The starting design is a 121-residue nanobody aimed at a putative Rickettsia 17 kDa surface antigen from Rhodospirillales, possibly just one domain of it. Both the complexes and the binding outcomes here are computed, not measured.

Target: MDAADNAGLQGALRQVAAKPVDEVVGWANPDSGKRGAVKILRDGYDSDNRPCREFHSVVILDKLYQHATGFLCRQPDGAWEVADLREFPLFRRPD

Starting nanobody: QVQLVESGGGLVQAGGSLRLSCAASGFTSSSNIMYWYRQAPGKEREWVAAIFSDDGSTRYADSVKGRFTISRDNAKNTVYLQMNSLKPEDTAVYYCNVQEVLDLETFDDYWGQGTQVTVSA

Backbone model:
């Protein structure tokens, strides 16, 4: 992931944090050829009673896919921060 | 089905301006990315600009930064490319492209038929 890829993903995460569960937000980097999408899976709280939203993310380059899950948790300043990111192995699709 | 219709191409002298339009219809998802690409004779198609439906953010290829501006009129589902300070090397067929994001792994791509831009020296 280059800097523009990360900016695209971070922008999508900011947008999806305000979206209903299962509503998808996409991003793309035409220079790298990467694209992806994120959506919220469920709402809840962490052990400190901070509001958190579990998300599912995919990053795509051609036929290579990387899924990840994690949480967006509300910080005292009102921002959402990523926590507990779990990346799955790269997967290559045949079609 | 998403349908795309480009217009606004033509012949212009170097240093001039043109505005391309891409009218879109048939979206089934609110998340989409709209692009302009171009293809000059004997060259591969290249990306020019992108605009994202979710936050309205824009991106440009280095060769057009500062000269081209992509914008969108949501009420008309129309994307524009304002091309200023045109150079002969901008001569190409310009294509509108939409990437509609339906789910995490489900993207549909749609292309217009293109509009010719010719910049004379």

Numbering runs sequentially along each chain, without an antibody scheme. The nanobody's CDR1 and CDR2 lie along the target strand from V25 to A28, while framework residue W47 meets the following loop. CDR3 stretches across neighbouring strands, from the target's R35 and K39 to its H67. Each step makes swaps in the reference, the best design so far.

## Step 1: D54Y, V101T, L102Y, L104E

Problem: In CDR2, D54 touches the target's V25. In CDR3, V101 meets target V24 and G26, L102 grazes V24, and L104 nestles among A37, V38, K39, H56 and V58. How does this variant compare with the reference?

Solution: Its predicted affinity falls far short, and no reliable pose emerges. Putting a charge in L104's largely nonpolar site is a plausible cause, though any of the swaps could contribute.

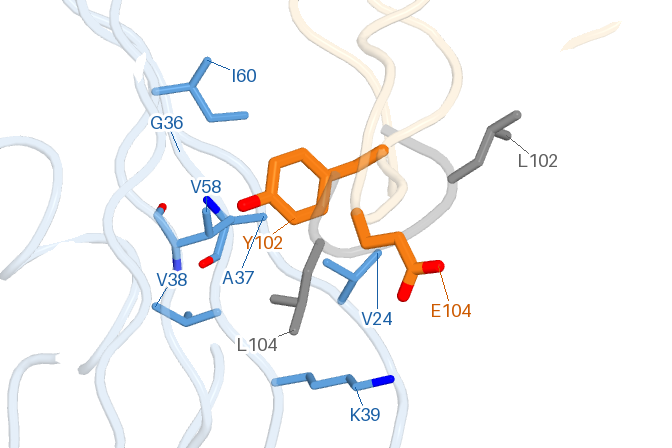
L104E and L102Y laid onto the reference pose near target V24, K39 and V58, with old side chains gray, new ones orange and target residues blue. These views use one predicted model apiece and draw its polar contacts as dashes; a bond that most other predictions lack is treated as absent in the text.

## Step 2: S31M

Problem: S31 in CDR1 hydrogen-bonds to the backbone of the target's G26. Consider S31M: does it raise, lower or preserve binding?

Solution: It lowers predicted binding and leaves the pose uncertain. Methionine has no hydroxyl to make that bond, which may matter in this version of the interface.

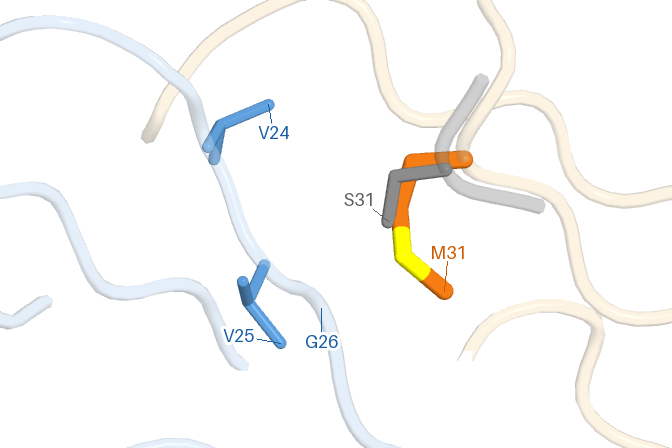
S31M beside target V24, V25 and G26.

## Step 3: R59F

Problem: R59 in CDR2 hydrogen-bonds to the backbone of the target's A4. How would you characterise R59F?

Solution: Predicted binding is impaired, with no dependable placement. Phenylalanine cannot donate a side-chain hydrogen bond and probably suits this polar spot less well.

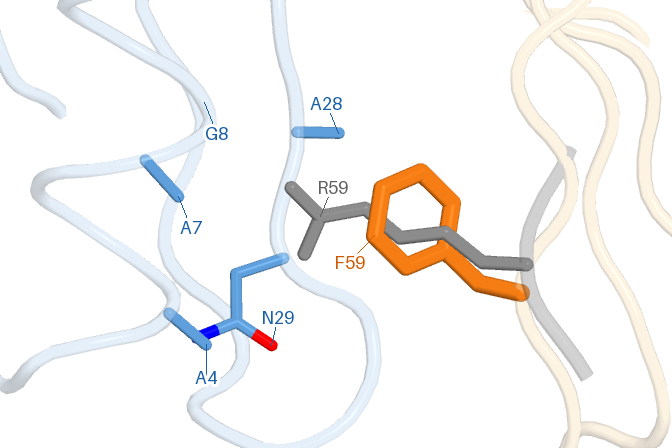
R59F near target A4, A7 and N29.

## Step 4: F52Y, D54S, Q99T, D103G

Problem: In CDR2, F52 rests against the target's W27 and D54 against V25. In CDR3, Q99 skims target A28 and R35, and D103 forms a salt bridge with K39. Do these swaps make a weaker binder?

Solution: Stronger, in fact, by prediction, and this becomes the reference. Y52 keeps target W27 and adds contact with A28, including a hydrogen bond to its backbone. S54 shifts to Q15 on a target helix, while T99 and G103 touch only lightly. Binder E105 gains target V58, and V101 loses V24. The new hydrogen bond may outweigh the lost salt bridge, but the swaps share the credit.

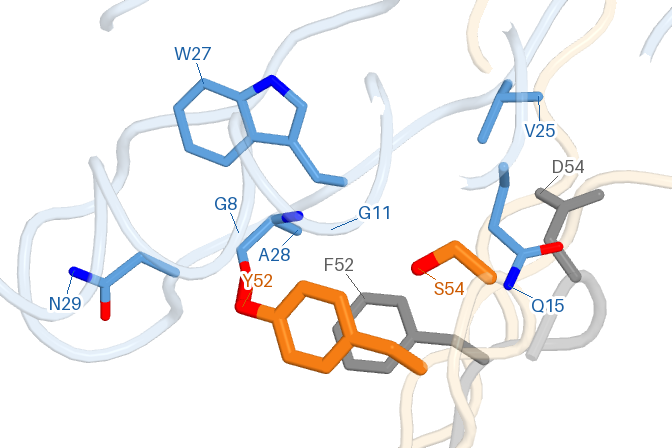
F52Y and D54S near target Q15, W27 and A28.

## Step 5: Y35L, L104H, E105Y, F107H

Problem: Y35 in CDR1 touches the target's P30. In CDR3, L104 fills its site by target V58, E105 meets V58 and Y65 and hydrogen-bonds to H67, and F107 covers R35, G36 and I60. Does this set sacrifice binding strength?

Solution: Yes, a great deal in the prediction, and the pose is unresolved. Two hydrophobic side chains turn more polar as a carboxylate disappears, so there are several suspects.

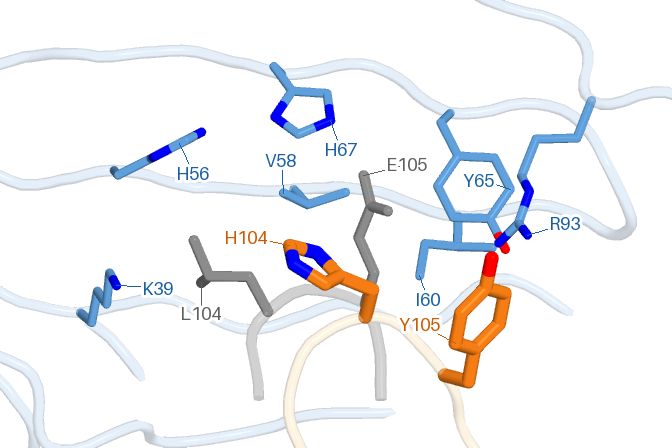
E105Y and L104H laid onto the reference pose near target H56, V58 and H67.

## Step 6: L102R

Problem: L102 in CDR3 now makes no consistent contact. With L102R, does the binder hold on any differently?

Solution: Not really: predicted binding is about the same, so the reference stays. Arginine only brushes the target's V24, probably leaving its charge in solvent. Binder Y52 loses its contact with target W27, at no evident cost.

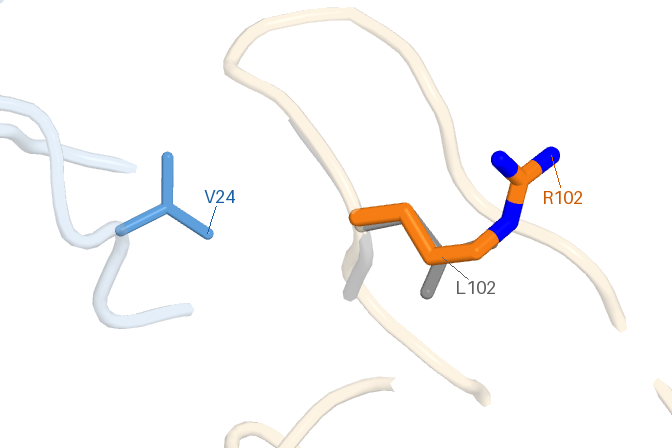
L102R beside target V24.

## Step 7: S54L, T99N, F107L, D109R

Problem: S54 touches the target's Q15, T99 grazes R35, F107 covers R35, G36 and I60, and D109 forms a salt bridge with R35. How does this variant measure up?

Solution: It is predicted to bind far worse, without a trustworthy pose. D109R puts a positive charge where it could repel target R35, and F107L removes the nearby ring. Either might hurt, but neither is isolated.

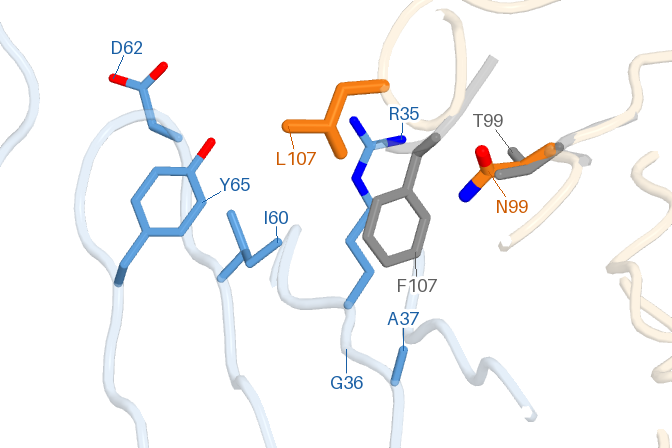
F107L and T99N laid onto the reference pose near target R35, G36 and I60.

## Step 8: A50F

Problem: A50, at the start of CDR2, has no lasting contact with the target. Does A50F raise, lower or preserve binding?

Solution: It raises predicted binding and is carried forward. F50 reaches the target's P30, and binder W47 gains a hydrogen bond to target D31. Aromatic rings sit well against proline, and this one likely fills space that alanine left empty.

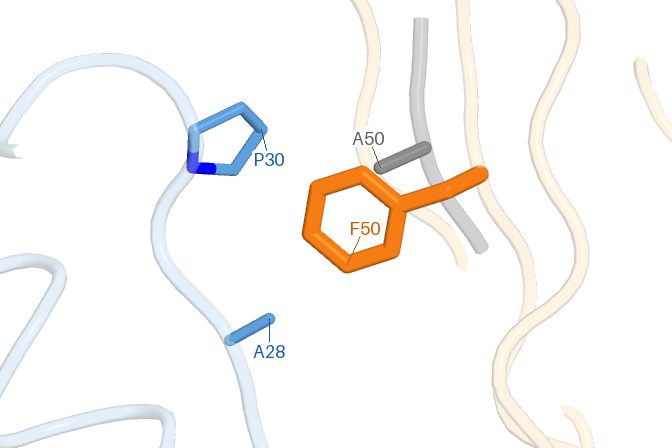
A50F near target A28 and P30.

## Step 9: S31M

Problem: S31 still hydrogen-bonds to the target's G26 backbone. What does S31M do in the present reference?

Solution: Predicted binding is essentially unchanged, and serine stays. M31 gives up the bond and leans on target V25. The same swap hurt in step 2, so the swaps adopted since may have made that bond dispensable.

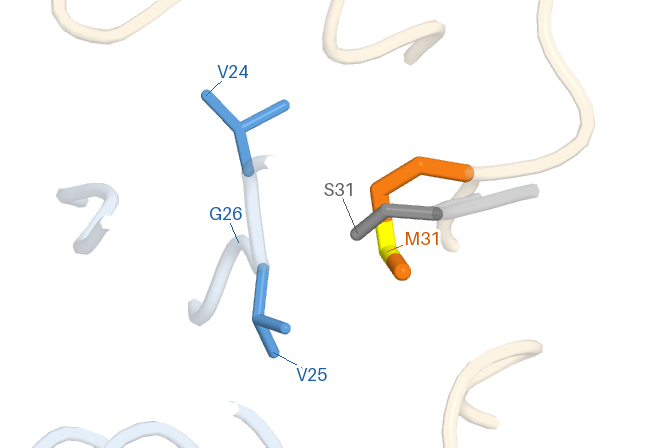
S31M next to target V24, V25 and G26.

## Step 10: Y52I, D55Y, V101T, G103V

Problem: Y52 touches the target's W27 and bonds to the A28 backbone. D55 meets target Q15, V101 meets G26, and G103 skims V24 and A37. Is this variant a weaker binder?

Solution: Yes, far weaker in the model, which cannot place it with confidence. Isoleucine lacks both the ring and the hydroxyl of Y52, a likely cost, though the other swaps cloud the picture.

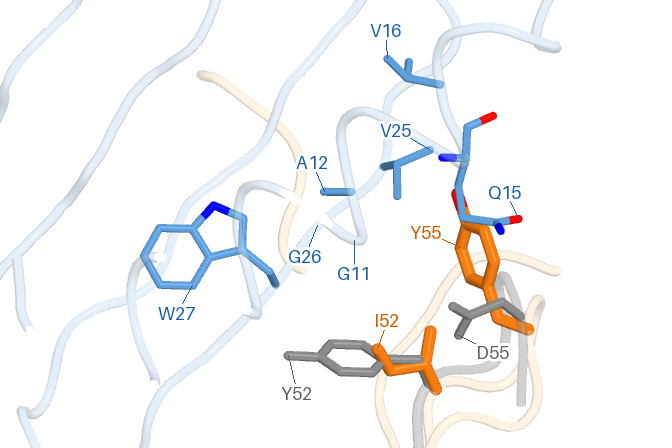
D55Y and Y52I laid onto the reference pose near target Q15, V25 and W27.

## Step 11: L104Q

Problem: L104 sits among the target's A37, V38, K39, H56 and V58. Does L104Q sacrifice strength?

Solution: Yes, predicted strength drops sharply and no convincing pose remains. Glutamine is not much bigger than leucine, so polarity is the likelier trouble: its amide would give up water for a largely nonpolar surface.

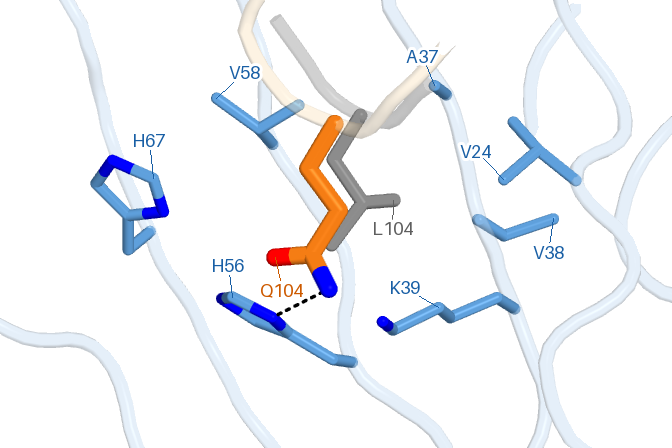
L104Q among target A37, V38, K39, H56 and V58.

## Step 12: I33M, G103Q, F107G, D109G

Problem: I33 in CDR1 lies against the target's W27, and G103 skims V24 and A37. F107 and D109 both engage target R35. Does the hold change with these swaps?

Solution: Yes, much of the predicted hold is lost, and the pose is unclear. The glycines strip away the ring and the salt bridge at R35 and may loosen CDR3, though their share of the damage is unknown.

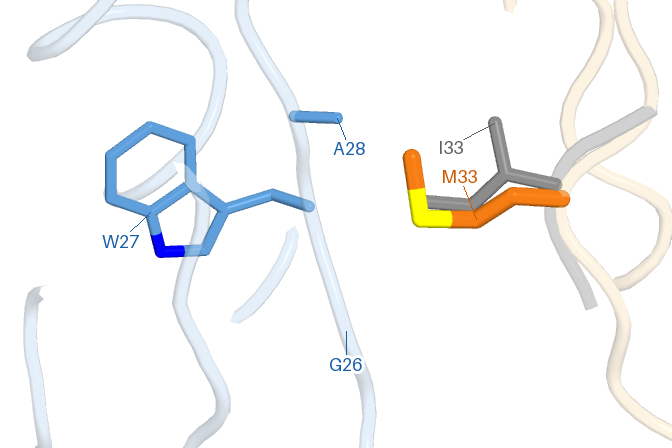
I33M laid onto the reference pose near target G26, W27 and A28.

## Step 13: I33A, Y52F, S54N, E105T

Problem: I33 and Y52 meet the target's W27, Y52 bonds to A28, and S54 grazes Q15 and V25. E105 touches target V58 and Y65, hydrogen-bonds to H67 and pairs with R93. How does the variant compare?

Solution: It falls far below the reference in predicted affinity. A33 loses contact, F52 touches target G26 and W27 without the A28 bond, and T105 keeps only V58 and Y65. Binder D55 also leaves Q15. New links form, from N54 to the target's G26 backbone and from R59 to target N29 and D31, but apparently cannot compensate.

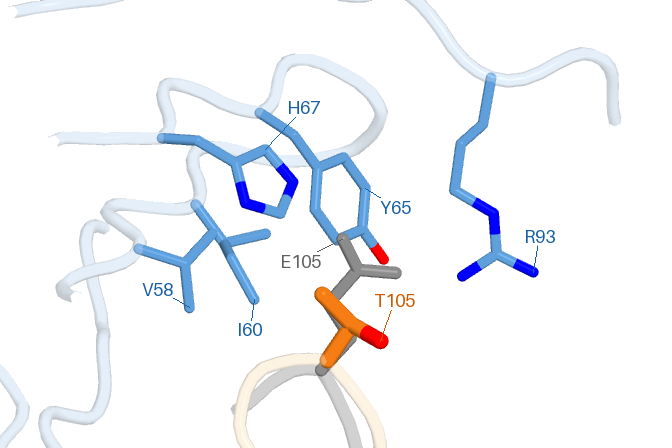
E105T near target V58, Y65, H67 and R93.

## Step 14: S54F, L102F, G103L, L104Y

Problem: S54, L102 and G103 touch the target only lightly, around V24 and V25, while L104 is tucked in by V58. Do these swaps raise, lower or preserve binding?

Solution: They greatly lower predicted binding, and no credible pose appears. Every side chain grows, so crowding is possible, perhaps especially at 104.

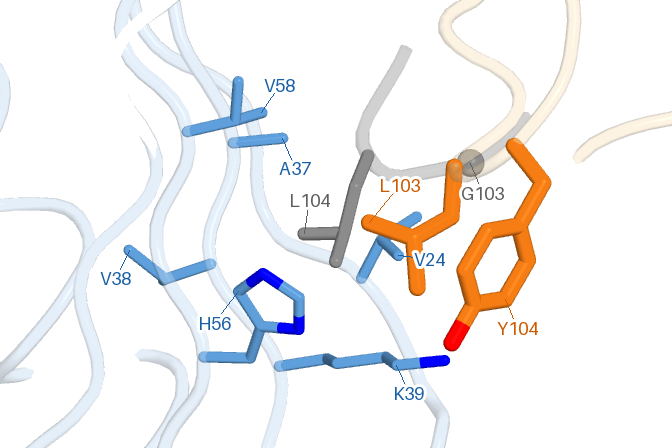
L104Y and G103L laid onto the reference pose near target V24, K39 and V58.

## Step 15: S31T, F50L, L104V, D109P

Problem: S31 bonds to the target's G26 backbone, F50 rests on P30, L104 fills its site, and D109 pairs with R35. How would you characterise this set?

Solution: Predicted binding is severely impaired. T31 bonds to the target's V24 backbone instead, while L50 and V104 keep their predecessors' partners. P109 loses the salt bridge, and at target D31, binder W47's hydrogen bond gives way to a salt bridge from R59. The lost links may matter, as may looser packing by smaller side chains.

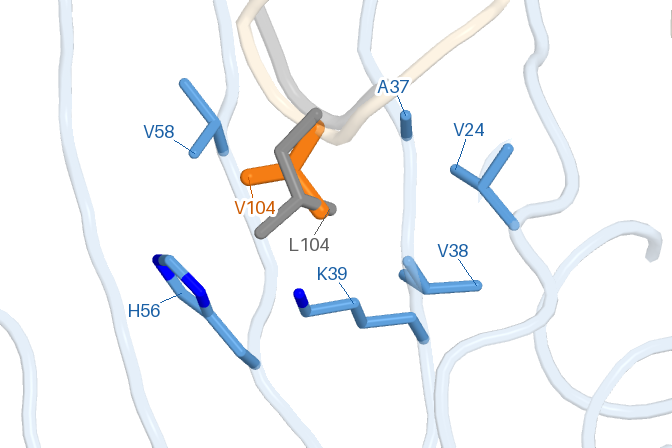
L104V among target A37, V38, K39, H56 and V58.

## Step 16: F107D

Problem: F107 lies across the target's R35, G36 and I60. Does F107D weaken the binder?

Solution: Yes, greatly by prediction, with no secure pose. Aspartate could in principle pair with R35, but it cannot cover the flat, nonpolar patch at G36 and I60, which is probably the ring's job.

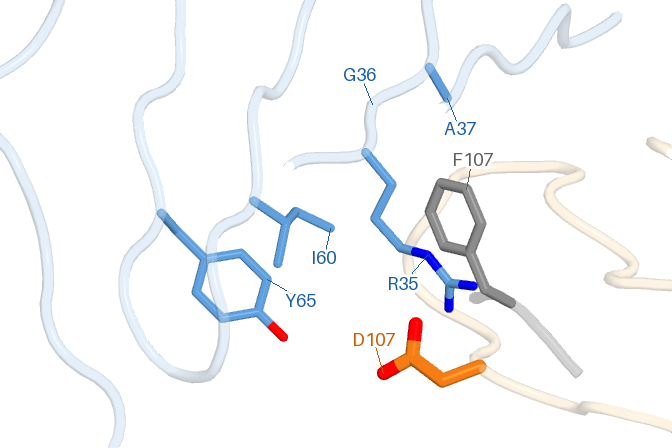
F107D laid onto the reference pose near target R35, G36 and I60.

## Step 17: G103S

Problem: G103 skims the target's V24 and A37. Does G103S cost any strength?

Solution: No, predicted strength is about preserved, and glycine stays. Serine makes the same glancing contacts, suggesting room for a small side chain but little to gain.

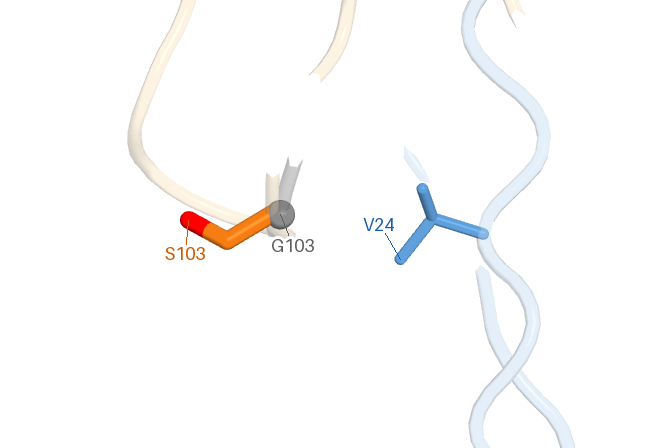
G103S beside target V24.

## Step 18: N32L

Problem: N32 in CDR1 makes no stable contact with the target. Does N32L change the hold?

Solution: Yes, it is predicted to hold on better and becomes the reference. Leucine makes no stable contact either, so the interface does not explain the gain. An effect on CDR1's shape is only a guess.

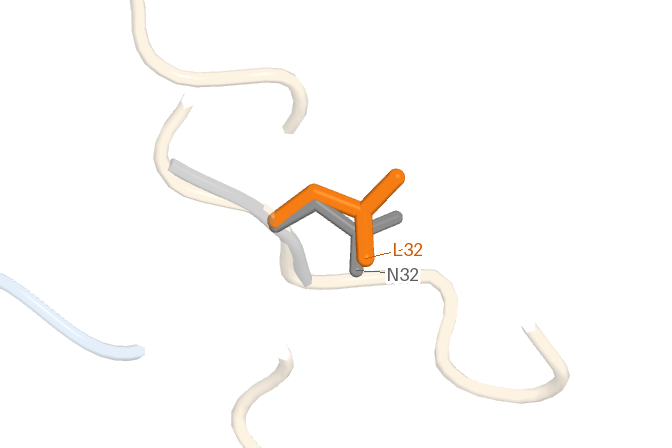
N32L, with no target residue close enough to draw.

## Step 19: Y52F

Problem: Y52 rests against the target's W27 and hydrogen-bonds to the A28 backbone. How does Y52F alone compare with the reference?

Solution: Its predicted affinity falls far short. F52 shifts to target G8, and the binder loses its W47 bond to D31 and its D55 contact with Q15. Binder Y35, S53 and S54 pick up target P30, Q15 and G11, respectively. Only a hydroxyl is removed, so its bond probably holds CDR2 in position in this design.

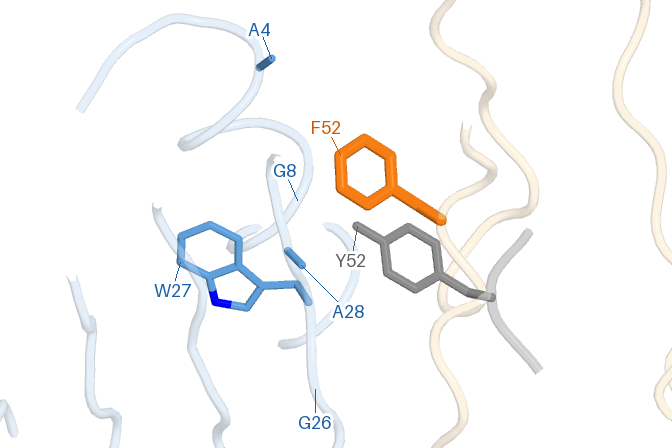
Y52F near target G8, W27 and A28.

## What the target wants

The best design is the one from step 18, carrying N32L, A50F, F52Y, D54S, Q99T and D103G. It is predicted to bind far better than the start, with a confidently modelled interface.

Final nanobody: QVQLVESGGGLVQAGGSLRLSCAASGFTSSSLIMYWYRQAPGKEREWVAFIYSSDGSTRYADSVKGRFTISRDNAKNTVYLQMNSLKPEDTAVYYCNVTEVLGLETFDDYWGQGTQVTVSA

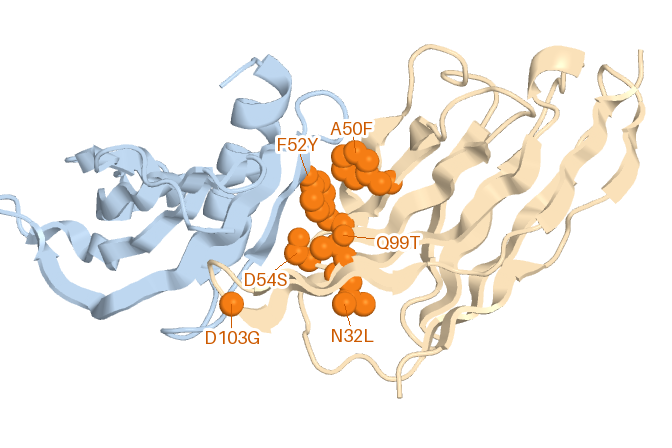
The final complex, with the target pale blue, the binder pale orange and the side chains that differ from the start as orange spheres.

The predictions favor two main gripping regions. In CDR2, they favor tyrosine at 52, with its ring on the target's W27 and its hydroxyl available to the A28 backbone, and an aromatic ring at 50 against P30. In CDR3, they favor leucine at 104 by target A37 and V58, and phenylalanine at 107 over G36 and I60.

Around these, the favored design keeps binder E105 paired with target H67 and R93, D109 with R35, and I33 against W27, though those positions changed only in groups. Leucine at 32 helps for unclear reasons. Arginine at 102 and serine at 103 are tolerated, while swapping S31 depends on the rest of the design.

The predictions argue against a polar side chain at 104, a charge in place of the ring at 107, phenylalanine at 59 in the starting design, and removing the hydroxyl from Y52.